# Interface swaps in a minibinder against a Paenibacillus phage tail assembly chaperone

The target is the phage tail assembly chaperone protein (E, or 41 or 14) from Paenibacillus.

Target sequence: MSDVVARTENLEEIQTAGTAIKLSRAITWEDTEYKELTLDFDGLSGDDIMAIESDFMDFIAGQKNVFVKYKTEHPGYHAVVAAKASGVNPLMLKKLTARDFLKVTGAAKDFLNGLV

Starting binder: SDNIYEILSAMSKEELEELLDYVEEHKNDPELFANEEVKELAIDFFKMYLDAMAEFLGEPPYSEDEKKEMIAENQEDLVDSFISYIKKVLQ

Predicted starting complex, target first:
Amino acid sequence: MSDVVARTENLEEIQTAGTAIKLSRAITWEDTEYKELTLDFDGLSGDDIMAIESDFMDFIAGQKNVFVKYKTEHPGYHAVVAAKASGVNPLMLKKLTARDFLKVTGAAKDFLNGLV
Amino acid sequence: SDNIYEILSAMSKEELEELLDYVEEHKNDPELFANEEVKELAIDFFKMYLDAMAEFLGEPPYSEDEKKEMIAENQEDLVDSFISYIKKVLQ
């Protein structure tokens, strides 16, 4: 059943795809244009969790990490979690505006803190 | 900026709990920064967070004016990150 004119303006009605976040600026990654990111944290697998840890360590390699004691508080950790929840390459998040980055990573932080 | 962890870690448990209660109570309140001590700690944390964000993204450090705008436009998310960090220091 498709009712494209009745598209909801809220995050979602009844969805399998999670929470949608509208981007302030569309981005293009590998020939796909993204005007929003849909974050599905409940869909994360054990393989996704393992990849999150590896991807984060790769991203911060060689950086001064003032969050080393609390790595889950690093904005990069939140970004990798959000990328996995949306099924996108973490490098795509480098194209986000700072405002969109904070909004997207904020959703990941809420999930990590057990509130989603 | 580089020592917000040391500053928070030097606070007593009671002082950290009071800070956390204050920030949680006022996180969506324009009066959050009416307390100068809280303001200084929060701004120091926000700048550290934004510096880490810029480095992660491979961008040059944000200017002071850019940081001011980012903090003003994203206060809820940055305050939530500060709250989360305080909770980690407390445990």

All structures and binding changes described here are computed predictions, not laboratory measurements.

Round 1. The parent sequence, meaning the best design so far, receives Y49I, L50K and Y85F. Binder Y49 touches target F67 and P75 and hydrogen-bonds to H78; L50 has no stable partner; Y85 meets target F67, Y70 and E73. The variant is predicted to bind far worse. No reliable complex emerges, and no single swap can be blamed.

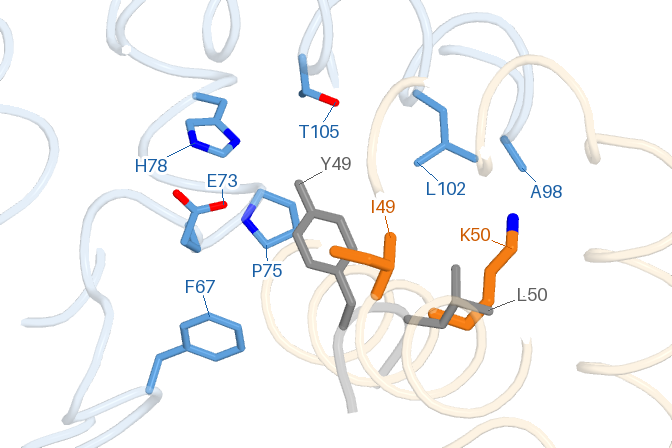
Y49I and L50K near target F67, P75 and H78, with old side chains gray, new ones orange and target residues blue. Only one of the repeated predictions is pictured each time, with dashes for its possible hydrogen bonds; the description keeps to bonds found in a majority of the models.

Round 2. M53Y alters a residue lying against target P75, A98, F101 and L102, while S84E replaces a serine hydrogen-bonded to target E73 and N113. Predicted binding with this pair worsens sharply. The binder's placement becomes uncertain; repulsion between the new glutamate and target E73 is one possible cause.

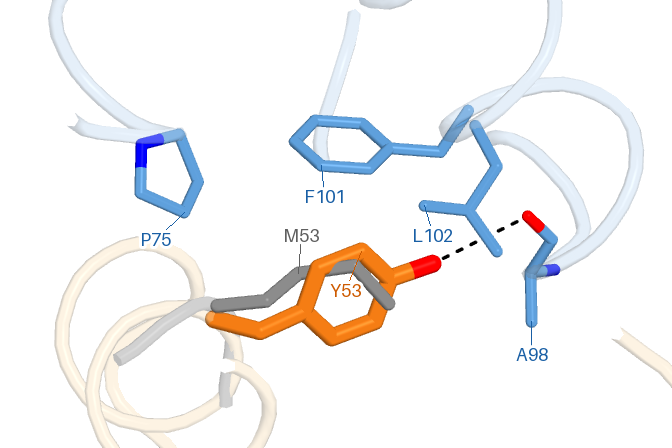
M53Y beside target P75, A98, F101 and L102.

Round 3. Y85F alone removes the hydroxyl from a ring contacting target F67, Y70 and E73. It renders the binder about equally potent in prediction and is not kept. Phenylalanine retains those contacts and adds target V66. The hydroxyl seems dispensable, which points to Y49I or L50K in round 1.

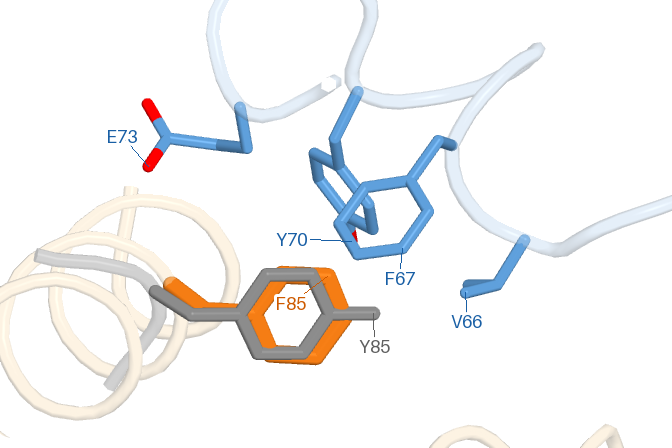
Y85F among target V66, F67, Y70 and E73.

Round 4. Y49F, A52K and F56Y come together. Binder Y49 hydrogen-bonds to target H78, A52 adjoins target F67, H74 and P75, and F56 rests on target F59, G76, A79 and F101. The computed call is far worse. No dependable binding mode remains. The missing hydroxyl at 49 or crowding by lysine could be responsible.

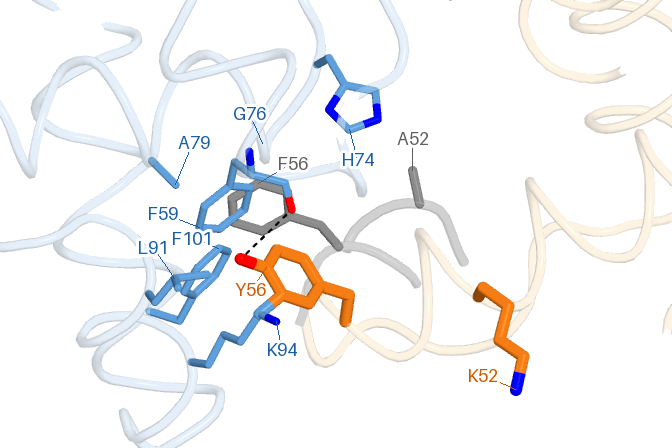
F56Y and A52K near target F59, H74 and F101.

Round 5. F56R, L57A and D80S change two residues that share target F101, plus an aspartate near the like-charged target D110. Taken as a set, they appear to disfavor modelled binding strongly. The binder cannot be placed reliably, perhaps because two neighboring hydrophobic side chains are lost at once.

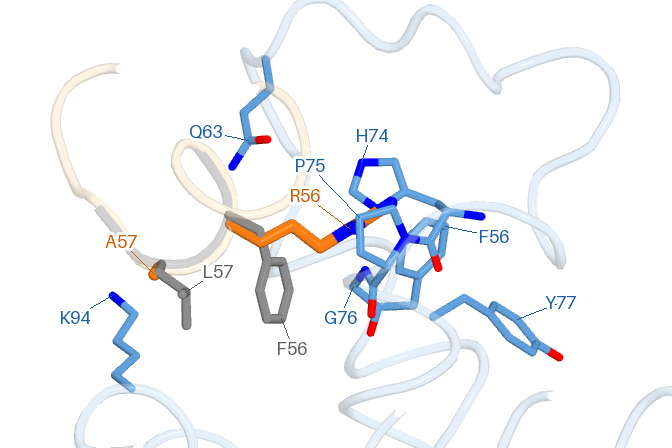
F56R and L57A, overlaid on the parent's pose, near target H74, P75 and K94.

Round 6. K88E reverses the charge of a lysine lying against target Y70 and E73. In predicted binding, the variant is impaired. Glutamate keeps both contacts but brings negative charge close to target E73, making repulsion the likely cause.

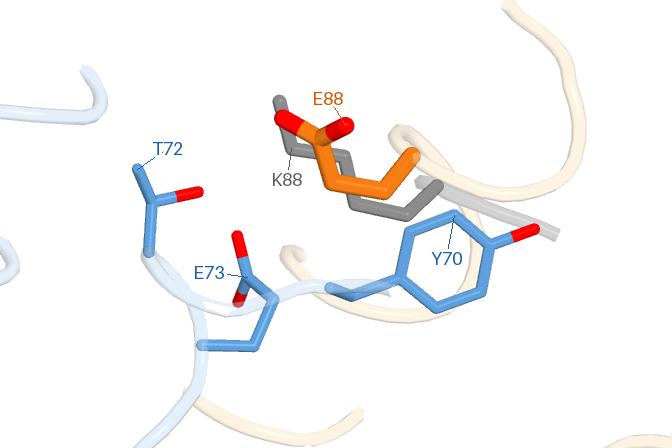
K88E beside target Y70, T72 and E73.

Round 7. L57M replaces a leucine touching target K94 and F101. The variant is predicted to bind better and becomes the parent sequence. Methionine keeps both partners, while binder D77 gains target L102 and binder S84 gains target K109. A flexible, unbranched side chain may let the neighboring helix settle closer.

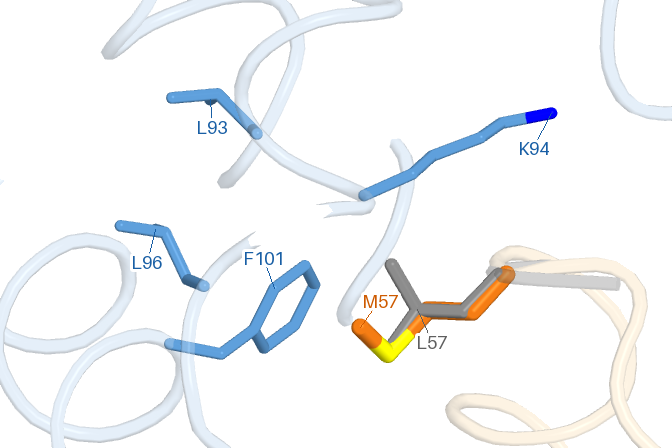
L57M beside target K94 and F101.

Round 8. M53L changes the methionine spanning target P75, A98, F101 and L102. Computed binding with this swap worsens greatly. Leucine reaches only target F101, suggesting that a shorter, branched chain covers this patch poorly despite being hydrophobic.

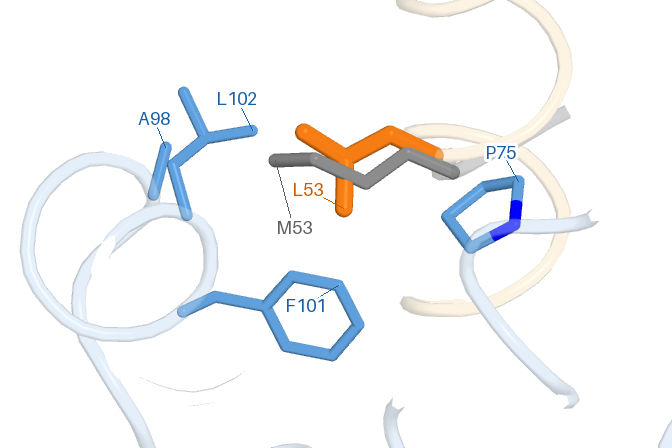
M53L near target P75, A98, F101 and L102.

Round 9. M53R, D80P and K88E alter that same methionine, an aspartate grazing target K109, and the lysine beside target Y70 and E73. They render the binder far less potent in prediction. Arginine keeps target P75, A98 and F101 but loses L102, and binder D77 gains target K103. Binder E88 again sits near target E73, and proline may additionally strain its helix.

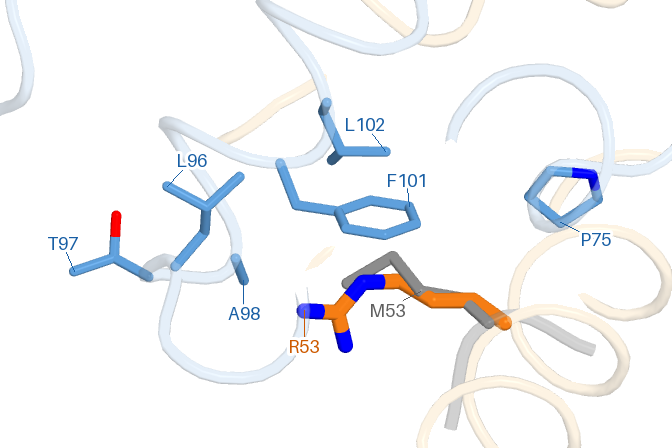
M53R near target P75, A98 and F101.

Round 10. Y5F and V89F replace a tyrosine brushing target V66 and F67 and a valine touching target Y70. The computed call is no real difference, and the parent sequence stays. Binder F5 meets target K69 and F89 retains target Y70, suggesting tolerant positions.

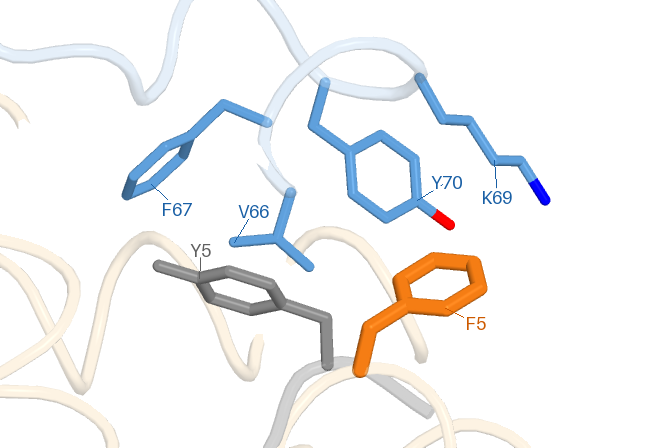
Y5F near target V66, F67, K69 and Y70.

Round 11. M57Y, S81K and Y85K are combined. Binder M57 contacts target K94 and F101, S81 meets target K109, and Y85 lies on target F67, Y70 and E73. Taken together, the swaps appear to disfavor predicted binding heavily. No credible complex results. Lost aromatic packing at 85, lysine facing target K109 and bulk at 57 are all candidates.

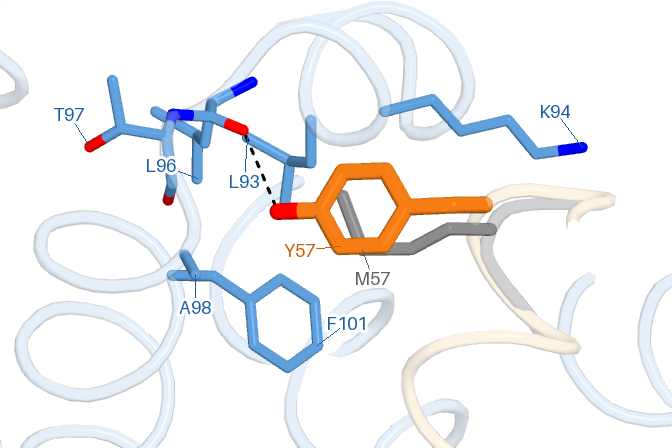
M57Y near target K94, L96 and F101.

Round 12. F56Y adds a hydroxyl to the ring resting on target F59, G76, A79 and F101. In modelled binding, the variant is essentially unchanged, and it is not retained. Tyrosine keeps these partners, touches target K94 and hydrogen-bonds to the backbone of target P90, with no evident benefit. This shifts suspicion in round 4 toward Y49F or A52K.

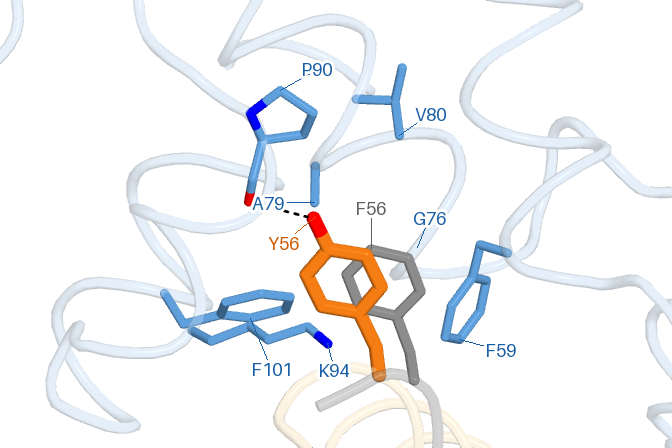
F56Y among target F59, P90, K94 and F101.

Round 13. M53Y alone replaces the methionine against target P75, A98, F101 and L102. The variant is expected to bind about as well, and the parent sequence stands. Tyrosine retains target A98 and F101, while binder F56 gains packing and a backbone hydrogen bond with target K94, possibly compensating. S84E becomes the likelier cause in round 2, although the parent differed.

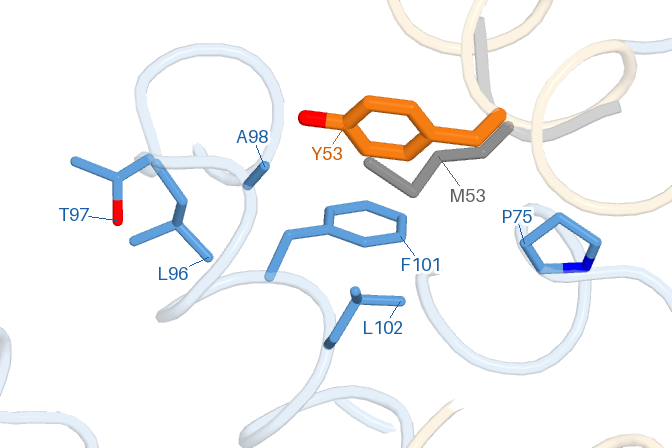
M53Y near target A98, F101 and L102.

Round 14. Y49V, E73L and S84K come together. Binder Y49 hydrogen-bonds to target H78, the binder's own E73 forms a salt bridge with target R99, and S84 hydrogen-bonds to target E73 and N113. Predicted binding with these swaps worsens steeply. The binding mode is unresolved, plausibly because several polar links are disrupted.

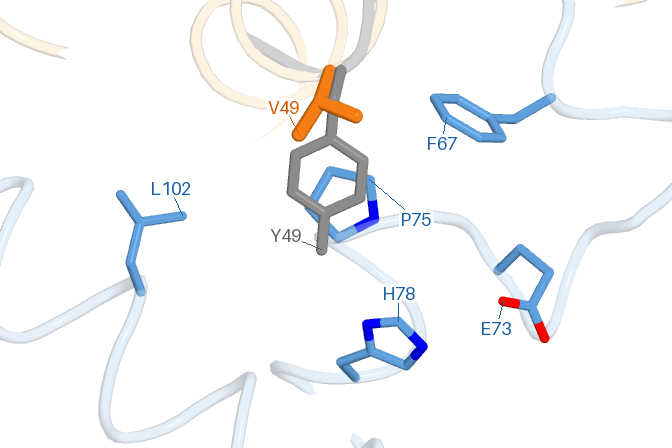
Y49V, overlaid on the parent's pose, near target F67, P75 and H78.

Round 15. E55Q and D77E change a glutamate that touches target Q63 and hydrogen-bonds to the backbone of target K64, and an aspartate against target L102. They render the binder more potent in prediction, and both enter the parent sequence. The contacts stay the same and do not explain the gain.

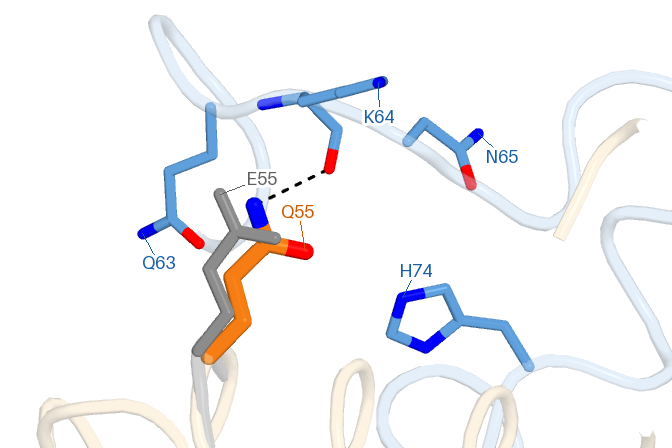
E55Q beside target Q63, K64 and N65.

Round 16. F45V, F56D and V89I alter a ring skimming target F67, the ring on target F59, G76, A79 and F101, and the valine on target Y70. The computed call is about the same, and none is kept. Binder V45 has no stable partner, and I89 retains target Y70. Aspartate still touches target F59 and forms hydrogen bonds with target Q63, G76 and K94. These bonds, and one from binder Y49 to target T105, may offset lost packing, including some on target V66 and F67.

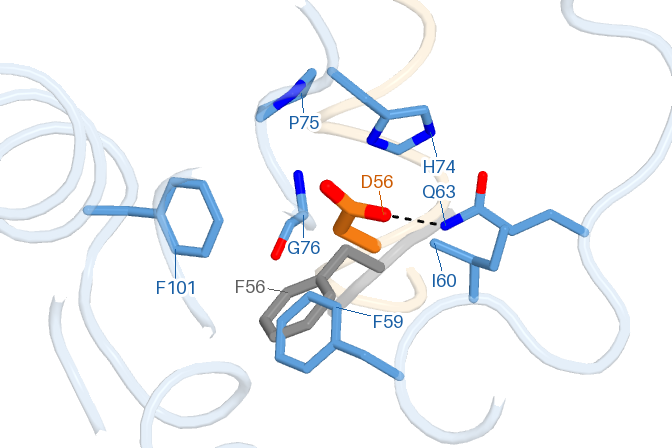
F56D near target F59, Q63 and G76.

Round 17. F56E and N74Q replace the ring on target F59, G76, A79 and F101 and an asparagine touching target L102. Taken as a pair, they appear to disfavor modelled binding strongly. Glutamine adds target R99, while binder M57 loses target K94. Glutamate touches target F59, H74 and G76 without aspartate's hydrogen bonds, so lost packing may go uncompensated, though its effect is not isolated.

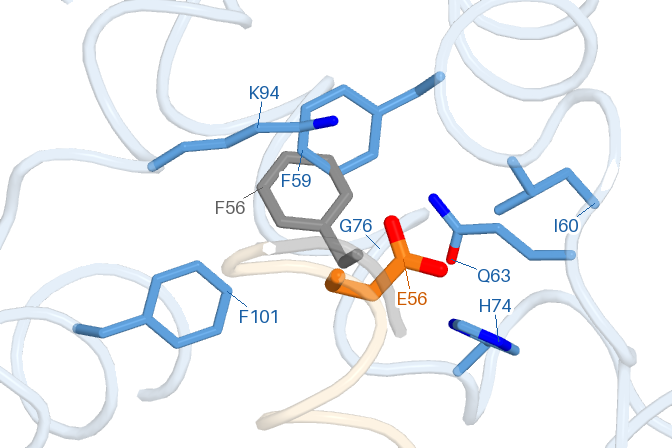
F56E near target F59, H74 and G76.

Round 18. P30D and F46L change residues without stable target contacts, and A52N replaces the alanine against target F67, H74 and P75. In predicted binding, the variant is improved, and it becomes the parent sequence. Asparagine keeps target H74 and P75, and binder L78 gains target L102, while binder positions 48, 49 and 52 release target F67. A small repositioning may help, but no single swap can be credited.

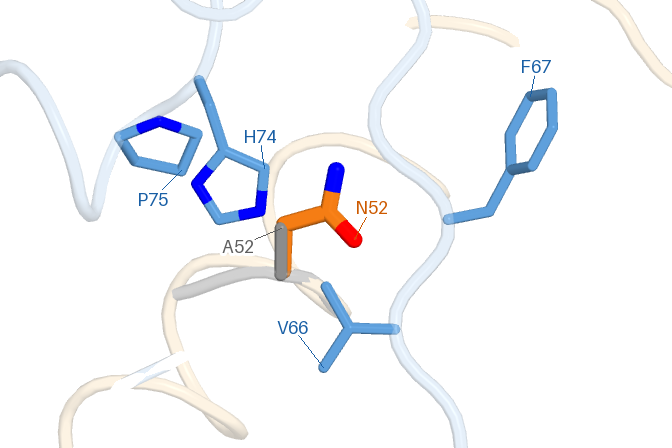
A52N near target F67, H74 and P75.

Round 19. M57Y and D80Q replace the methionine on target K94 and F101 and the aspartate at the fringe of target K109. The variant is predicted to bind far worse. Tyrosine keeps both partners and hydrogen-bonds to the backbone of target L96, binder F56 gains target L93 and K94, and glutamine remains peripheral. These contacts do not account for the loss.

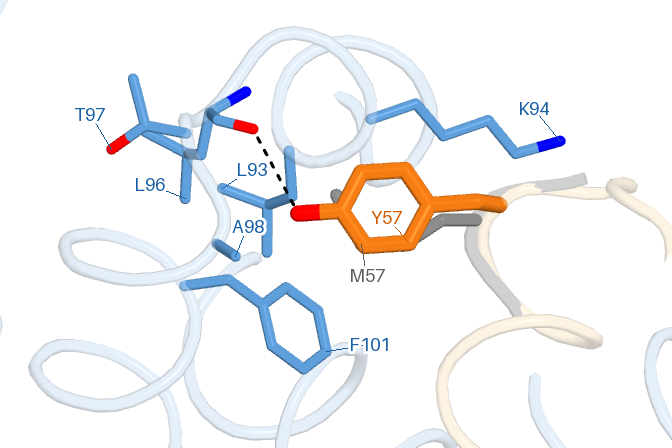
M57Y beside target L93, K94, L96 and F101.

The best design comes from round 18 and carries P30D, F46L, A52N, E55Q, L57M and D77E. It is predicted to bind far better than the start, with a confidently modelled interface.

Final binder: SDNIYEILSAMSKEELEELLDYVEEHKNDDELFANEEVKELAIDFLKMYLDNMAQFMGEPPYSEDEKKEMIAENQEELVDSFISYIKKVLQ

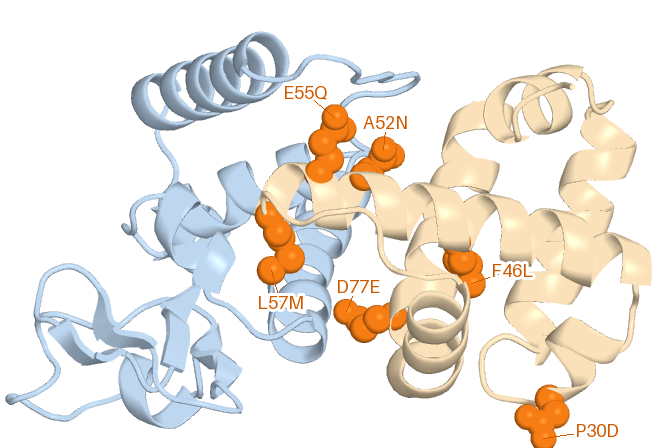
The final complex, with the target pale blue, the binder pale orange and side chains that differ from the start as orange spheres.

The predictions favor an interface carried by two binder helices. One covers the hydrophobic surface around target P75, F101 and L102 with Y49, M53, F56 and M57. Position 53 accepts methionine or tyrosine but not leucine, and at 57 methionine outperforms leucine. Position 56 takes phenylalanine or tyrosine, and a hydrogen-bonding aspartate is tolerated in one combination. Binder Y49 bonds to target H78, and every combination replacing it fares much worse. Neutral amides at 52 and 55 belong to favored combinations, although neither is tested alone.

The other helix lays N74, E77 and L78 against target L102. Here the predictions favor keeping small serines at 81 and 84, an aromatic ring at 85 against target Y70, and lysine at 88 beside target E73. They argue against negative charge at 88 and, less certainly because the swaps come in groups, against charged residues at 84, glutamate at 56 and tyrosine at 57.